An arginine on a helix of propionate kinase from Salmonella enterica marked one edge of the binding site, next to a hydrophobic patch and a run of exposed strand. All structures and binding effects described here were predicted by computation, not measured.

Target sequence: MTHNIMAINAGSSSLKFQLLAMPQGDMRCQGLIERIGMADAQVTIKTLSQKWQETVPVADHRDAVTLLLEKLLGYQIINSLRDIDGVGHRVAHGGEFFKRLDAGH

Starting minibinder: NEEEEEEEALYKFKLLVAILFAINPGNVEYIEKKSEELLEELKKKGLKRALEIAKKFHEKMIKMAKEFAKNGESPFFIIRI

The predicted pose of the binder on its target:
Amino acid sequence: MTHNIMAINAGSSSLKFQLLAMPQGDMRCQGLIERIGMADAQVTIKTLSQKWQETVPVADHRDAVTLLLEKLLGYQIINSLRDIDGVGHRVAHGGEFFKRLDAGH
Amino acid sequence: NEEEEEEEALYKFKLLVAILFAINPGNVEYIEKKSEELLEELKKKGLKRALEIAKKFHEKMIKMAKEFAKNGESPFFIIRI
């Protein structure tokens, strides 16, 4: 049984995300919104087969989240918000966190 | 129909709050402020049942944020919608 988890990692002016099909761990898409707070914020979203990039104003992280959901729907990466079953915290700075998850190997 | 619209609005609220939490799990003030804005938007729609459930979800998320702030960074977590 597959469930889709959105993994989030954010910086002060950026938002990185992945949509993962669990428990397999397959990445359905990944994306990055940069320069949040500016008129020329950069949105990059990609799947295995396609990549989208655009410049669009994004005022803050709340607006970034709204935009990412709209893009996932608009690009038909998801068909409904109900396709996102959960949200997780992506540990980007911690090779240590990834090591702990993999330590039993 | 109206029940389906209410369920969609509630799902969107939960998803947005969960993502706002994941952005900065220990920043209780930020999470509380932004999720209260989302509650007010939901309240303006007049969806009373959704609002009641959303308030409970909001309370749970604030409690989780406070625990995260108290205990520092934790390993991977998943919030189910």

The binder's first helix laid Tyr11, Leu15, Ile19 and Ile23 along the hydrophobic patch. Its second helix faced the arginine, target Arg62, and its C-terminal strand paired with the target backbone at Val87 and His89. All substitutions were in the binder, and each mutant was built on and compared with the running best, initially the starting design.

## Mutant 1

When Leu15Ala and Arg80Phe were modeled, the complex was strongly destabilized. Binder Leu15, in the first helix, had rested against target Leu69, Leu81 and Ile84, whereas alanine made no lasting contact and probably left a gap. On the strand, Phe80 traded a hydrogen bond to target His3 for contact with target Arg100.

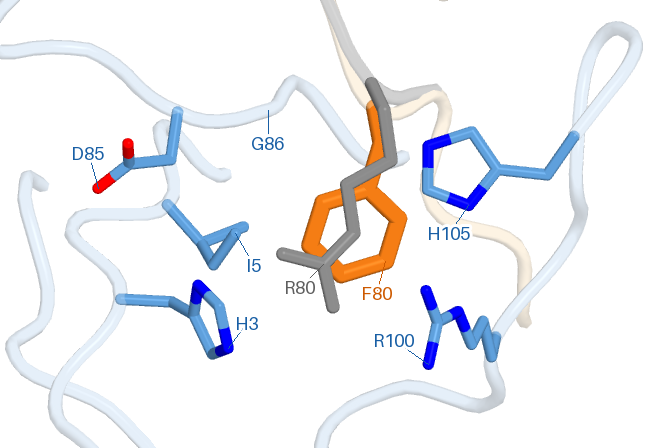
Arg80Phe near target His3 and Arg100, with the old side chain in gray, the new one in orange and target residues in blue. Each close-up shows one of several predicted models, with close polar atoms joined by dashes; only those that persist from model to model count as bonds in the text.

## Mutant 2

Glu37Asp, Glu73Asp and Ile79Tyr lowered predicted affinity relative to the running best. Asp37 kept the salt bridge to target Arg62, loop position 73 stayed clear of the target, and Tyr79 kept the backbone hydrogen bond to target Val87. Binder Ala22 lost contact with target Ile8, but the contacts offered no clear explanation.

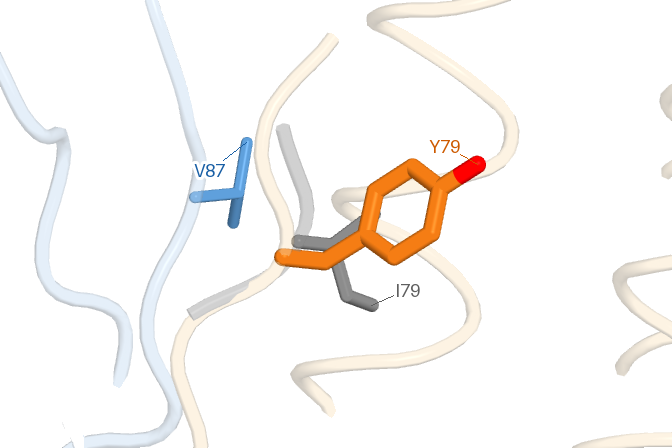
Ile79Tyr beside target Val87.

## Mutant 3

Leu15Asp with Ile79Thr was a large predicted loss for binding. The binder could not be placed reliably, so its new contacts were unknown. Burying a carboxylate among target Leu69, Leu81 and Ile84 would be costly, although the change to a polar side chain on the binder's strand may also have contributed.

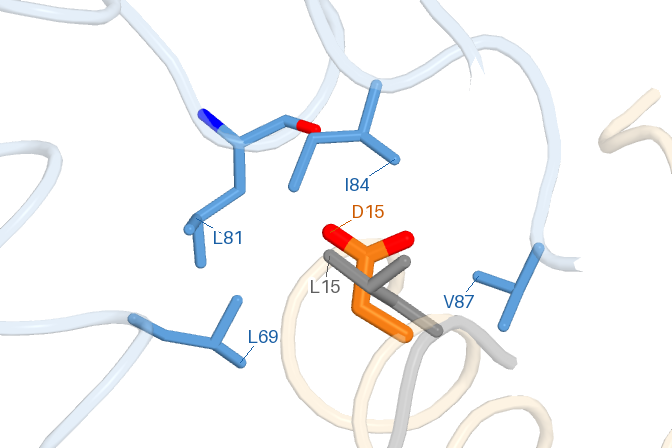
Leu15Asp among target Leu69, Leu81, Ile84 and Val87.

## Mutant 4

Leu15Tyr, Glu37Ile and Phe68Met were predicted to make the binder far less potent than the running best. No dependable binding geometry emerged. Tyrosine may have fitted the leucine's space poorly, and isoleucine could not replace the salt bridge to target Arg62. Phe68, in the binder's third helix, had made no persistent target contact.

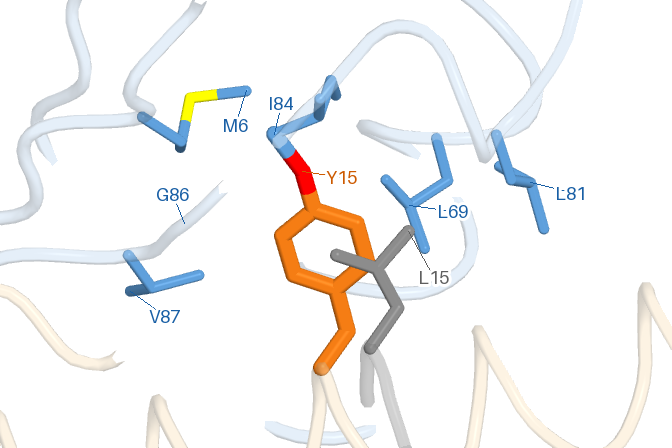
Leu15Tyr with target Met6, Leu69, Leu81 and Ile84.

## Mutant 5

Following Leu15Trp and Ile79Tyr, predicted binding was greatly reduced, and the binder's position was again uncertain. Ile79Tyr had accompanied a milder loss in mutant 2, which suggested that the bulky indole at position 15 was difficult to accommodate against target Leu69, Leu81 and Ile84.

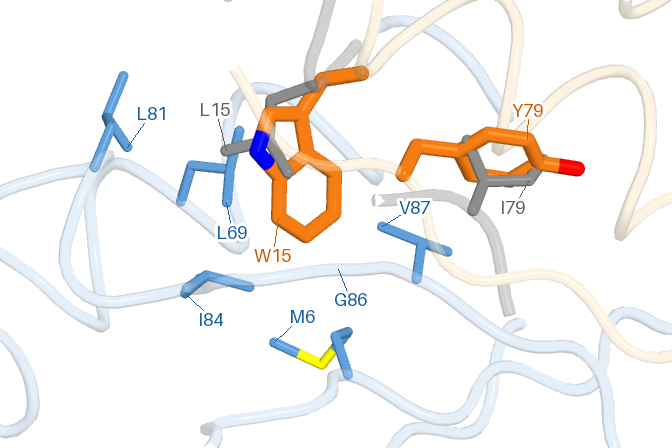
Leu15Trp and Ile79Tyr with target Leu69, Leu81, Ile84 and Val87.

## Mutant 6

The mutant carrying Leu20Tyr and Ile81Leu showed enhanced predicted binding and became the running best. Tyr20, in the first helix, lay against target Arg62 as leucine had, and the binder's terminal Leu81 preserved the contact and backbone hydrogen bond with target Asp85. An aromatic ring can pair favorably with arginine, but the contacts did not establish the cause, and some packing against target Ile8 and His61 was lost.

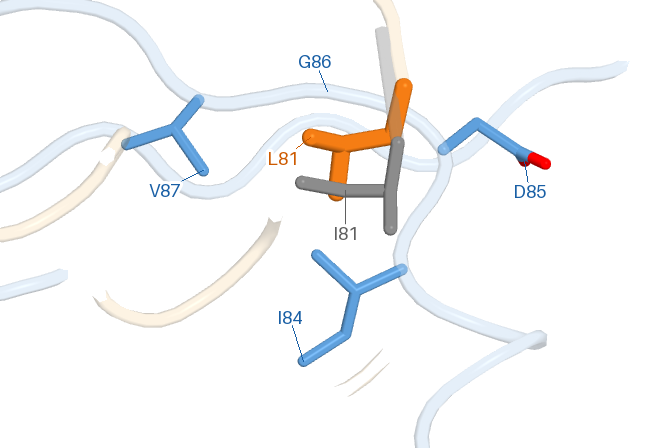
Ile81Leu beside target Ile84, Asp85 and Val87.

## Mutant 7

When Glu8Asp, Leu15Arg and Phe77Asn were modeled, the complex was destabilized. Asp8 turned a marginal contact with target Arg82 into a salt bridge, but Arg15 retained only target Leu81 from the leucine's partners. Asn77 made backbone hydrogen bonds to target His89 and Arg100, without the ring's packing against Gly88, His89 and Leu101. The lost nonpolar contact probably outweighed these polar gains.

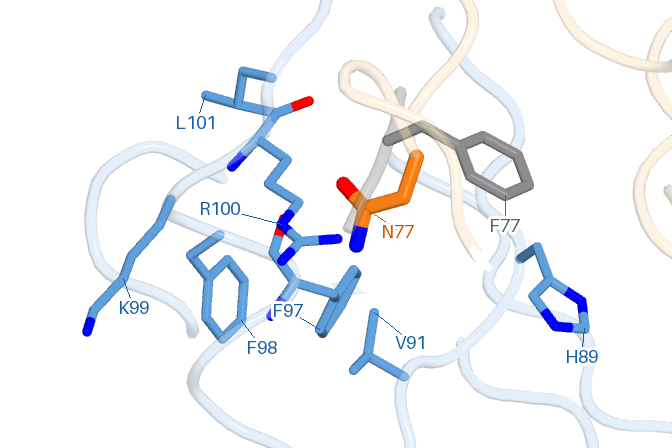
Phe77Asn near target His89, Arg100 and Leu101.

## Mutant 8

Leu15Tyr, Tyr20Asn and Phe76Leu sharply diminished predicted affinity. Tyr15 reached target Val87 but no longer lay against target Leu81, and Asn20 lost contact with target Arg62. In the loop before the binder's strand, Leu76 gave up packing against target Val91 and Phe97 and a backbone hydrogen bond to Lys99. Any of these changes could have contributed.

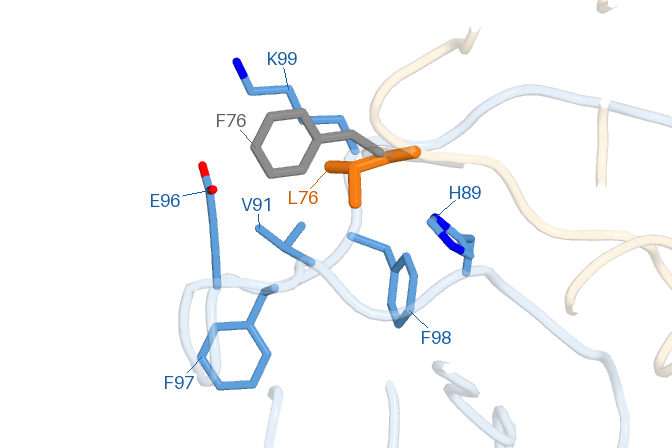
Phe76Leu near target Val91, Phe97 and Lys99.

## Mutant 9

Tyr11Leu, Pro75Val and Phe76Tyr together were a predicted loss for binding. Leu11 met target Leu69, Leu81 and Ile84 but lacked the tyrosine's hydrogen bond to the Ile84 backbone. Tyr76 moved from target Val91 and Phe97 to His89 and Arg90, while position 75 remained peripheral. The binder shifted and its Leu15 left target Leu81 and Ile84, suggesting a poorer seat for the helix.

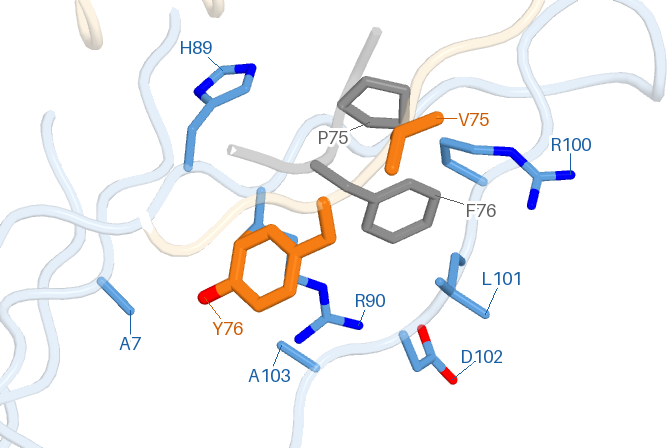
Phe76Tyr and Pro75Val near target His89 and Arg90.

## Mutant 10

Leu15Asn and Phe76Ala were expected to render the binder less potent than the running best. Asn15 still touched target Leu69 and Ile84 and hydrogen-bonded to the target Leu81 backbone, but binder Tyr11 lost its bond to Ile84. Ala76 kept the backbone bond to target Lys99 and settled against Arg90 and Phe98. A polar amide in the hydrophobic patch was a plausible liability.

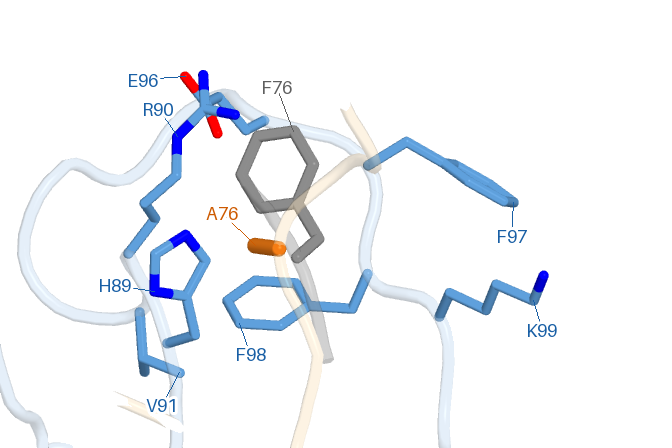
Phe76Ala near target Arg90, Phe98 and Lys99.

## Mutant 11

Following Ile19Tyr, Ala22Met and Glu37His, predicted binding fell steeply, and no trustworthy arrangement of the complex was obtained. Ile19 had nestled among target Met6, Val65, Leu69 and Val87, and Ala22 had sat close enough to target His89 for a backbone hydrogen bond. Enlarging both may have crowded the first helix, while His37 removed an acidic partner of target Arg62.

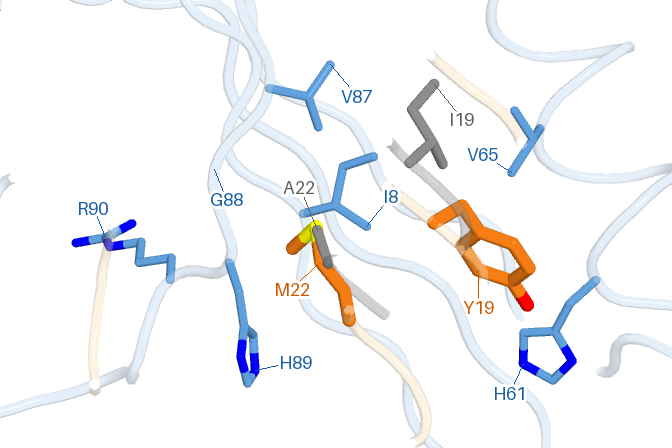
Ile19Tyr and Ala22Met near target Ile8, Val65, Val87 and His89.

## Mutant 12

The mutant with Leu16Lys, Pro75Asp and Phe76Ser had enhanced predicted binding and became the running best. Lys16 lay against target Leu69, which leucine had only grazed, and Asp75 remained peripheral. Ser76 exchanged target Val91 and Phe97 for Arg90 and Phe98 while keeping the backbone bond to Lys99. The first helix also regained contact with target Ile8 and His61. Ala76 had made similar loop contacts, so a small residue may suit this position, although its effect was not isolated.

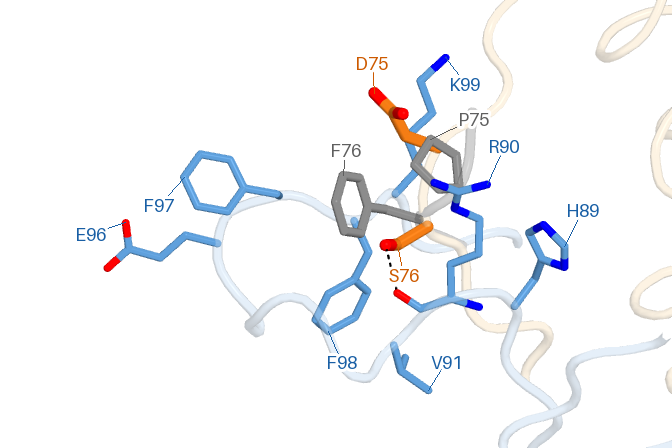
Phe76Ser and Pro75Asp near target Arg90, Phe98 and Lys99.

## Mutant 13

When Tyr11Trp and Phe77Glu were modeled, the complex was markedly destabilized and the binder shifted. Trp11 stayed against target Leu81 and Arg82, but hydrogen-bonded to the backbone of Leu81 instead of Ile84. Glu77 lost the backbone bond to target His89 and the packing against His89 and Leu101. As with Asn77, a polar side chain appeared to be a poor replacement for the ring.

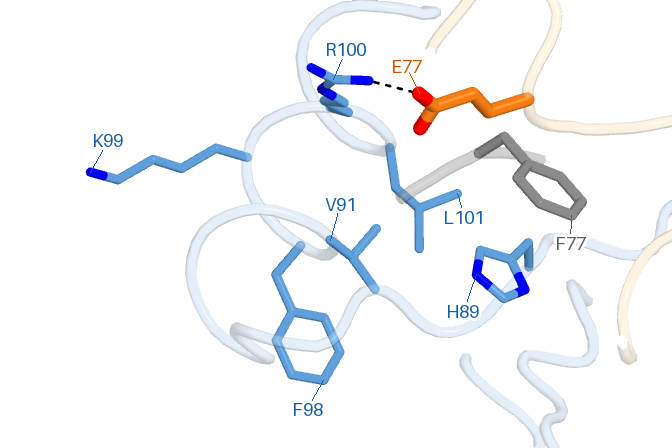
Phe77Glu near target His89, Arg100 and Leu101.

## Mutant 14

Leu15Gln, Phe57Tyr and Ile78Lys left predicted affinity far below that of the running best, with no well-defined binding position. Ile78 had contacted target Ile5, Val91 and Phe98 while its backbone bonded to Lys99 and Leu101. Lysine there and glutamine at position 15 probably introduced polarity at two hydrophobic anchors. The effect of changing Phe57, a third-helix residue touching target Ala103, was unclear.

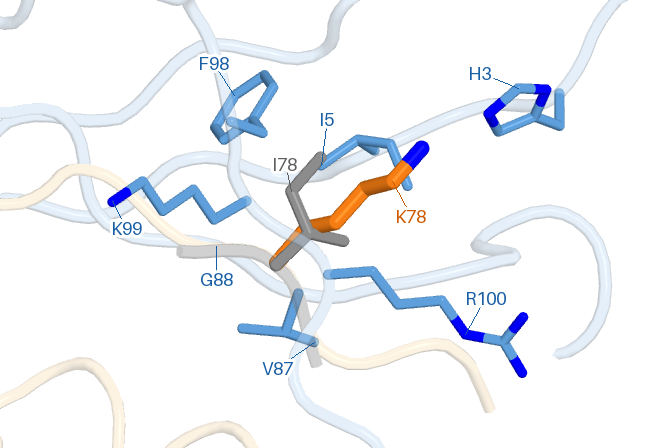
Ile78Lys near target Ile5, Phe98 and Lys99.

## Mutant 15

Glu8Asp, Ile23Ser and Ile78Val were a predicted loss for binding. Asp8 again formed a salt bridge with target Arg82. Ser23 gained a backbone bond to target Ala10 and touched Ile8 and Asn9, but lost target Leu15 and His61. Val78 kept target Ile5 and Phe98 but lost Val91 and the backbone bonds to Lys99 and Leu101. The shorter side chains probably filled their sites less completely.

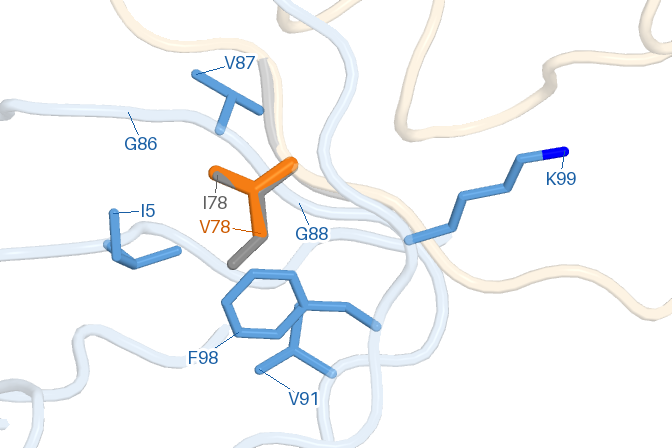
Ile78Val near target Ile5, Val91 and Phe98.

## Mutant 16

Glu8Asp, Lys16Phe and Arg80His were predicted to render the binder much less potent. Asp8 paired with target Arg82, Phe16 added contact with target Val65, and His80 hydrogen-bonded to target Arg100, relieving a close approach of positive charges. However, position 80 lost its backbone bond to target Leu101, and binder Leu15 lost target Leu81 and Ile84. The local gains may have come at the expense of the helix's fit.

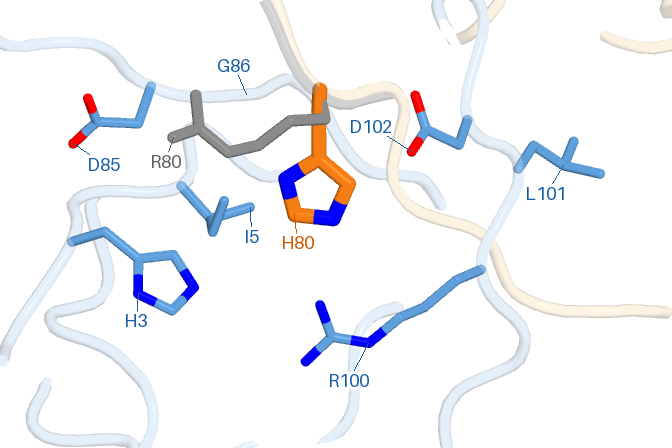
Arg80His near target Arg100 and Leu101.

## Mutant 17

Following Tyr30Asp, Lys33Glu and Lys34Tyr, predicted binding was enhanced, and this mutant became the running best. In the second helix, Tyr30 had only brushed target His61 and neither lysine had held a stable contact. Asp30 and Glu33 now formed salt bridges with target Arg62, and Tyr34 lay against it. Replacing nearby positive charges with carboxylates and an aromatic ring probably complemented the arginine, although individual contributions could not be separated.

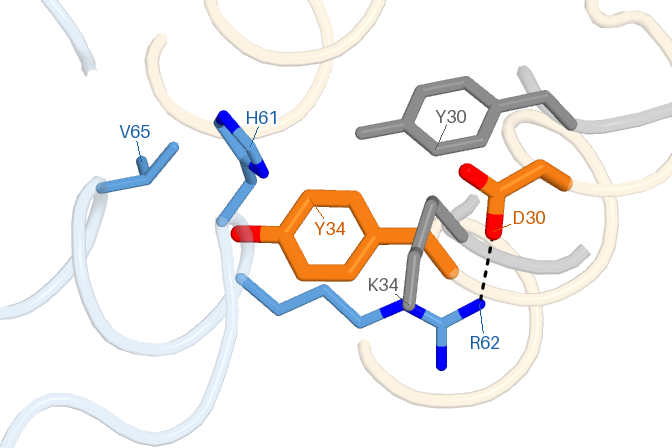
Lys34Tyr and Tyr30Asp around target His61, Arg62 and Val65.

## Mutant 18

The mutant with Leu15Tyr, Glu37Lys and Ile78Val showed greatly diminished predicted binding. Tyr15 kept the leucine's partners and bonded to the target Leu81 backbone, but binder Tyr11 lost its bond to target Ile84. Lys37 replaced a salt bridge with a probably repulsive approach to target Arg62. Val78 lost target Phe98 and, again, the backbone bonds to Lys99 and Leu101.

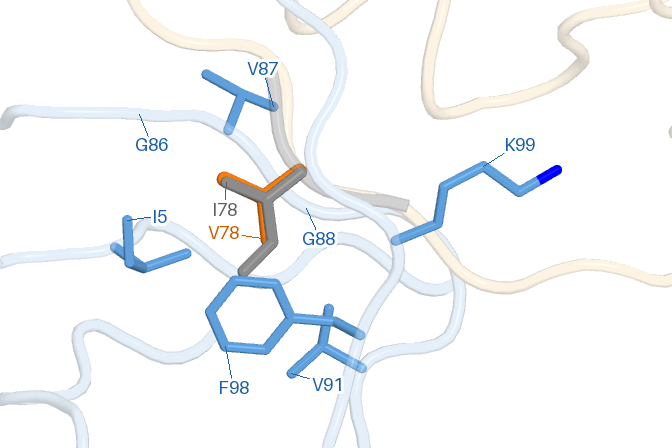
Ile78Val near target Ile5, Phe98 and Lys99.

## Mutant 19

When Ser74Glu, Arg80Lys and Leu81Arg were modeled, the complex was destabilized. Glu74 lost the serine's faint contact with target Arg90, and Lys80 lost a backbone bond to target Gly104. Arg81 gained a salt bridge to target Asp85 and a hydrogen bond to the Arg82 backbone. These exposed interactions apparently did not compensate for changes that included lost first-helix contacts with target Ile8, Val65 and His89.

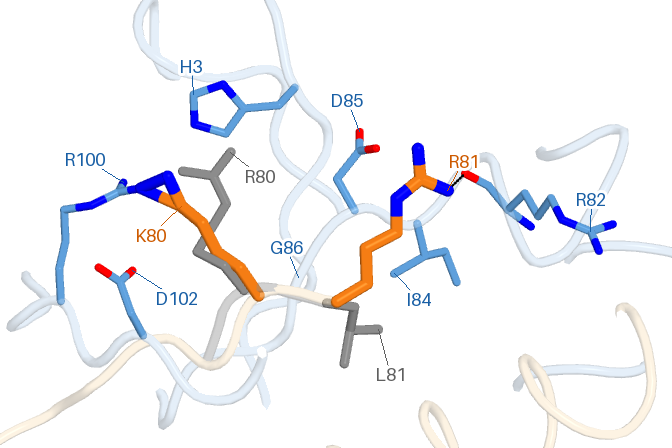
Arg80Lys and Leu81Arg near target Arg82, Asp85 and Arg100.

## Final design and requirements of the site

Mutant 17 was the best design overall, with a confidently modeled interface and far better predicted binding than the starting design. It carried Leu16Lys, Leu20Tyr, Tyr30Asp, Lys33Glu, Lys34Tyr, Pro75Asp, Phe76Ser and Ile81Leu.

Final minibinder: NEEEEEEEALYKFKLKVAIYFAINPGNVEDIEEYSEELLEELKKKGLKRALEIAKKFHEKMIKMAKEFAKNGESDSFIIRL

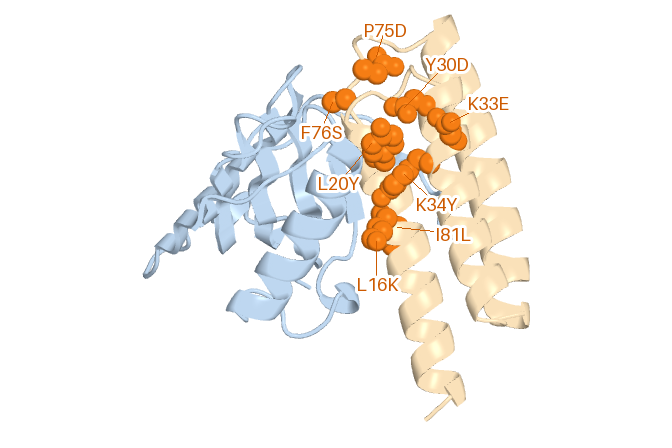
The whole final complex, with the target in pale blue, the binder in pale orange and side chains that differ from the start as orange spheres.

Because substitutions were always combined, preferences at single positions remained inferences. On the binder's first helix, the predictions favored aliphatic Leu15, Ile19 and Ile23 against the hydrophobic patch, a small Ala22, and Tyr11 bonded to the target Ile84 backbone. Every mutant that replaced binder Leu15 fared worse, whether the new residue was smaller, aromatic, polar or charged.

Around target Arg62, they favored acidic residues at binder positions 30, 33 and 37, with tyrosines at 20 and 34. At the binder's C-terminal end, they favored a small Ser76, aromatic Phe77 and branched, hydrophobic Ile78 and Ile79, with backbone pairing to the target intact. They disfavored positive charge facing target Arg62, extra bulk under the first helix, polar side chains at the hydrophobic anchors, and peripheral salt bridges gained at the cost of packing.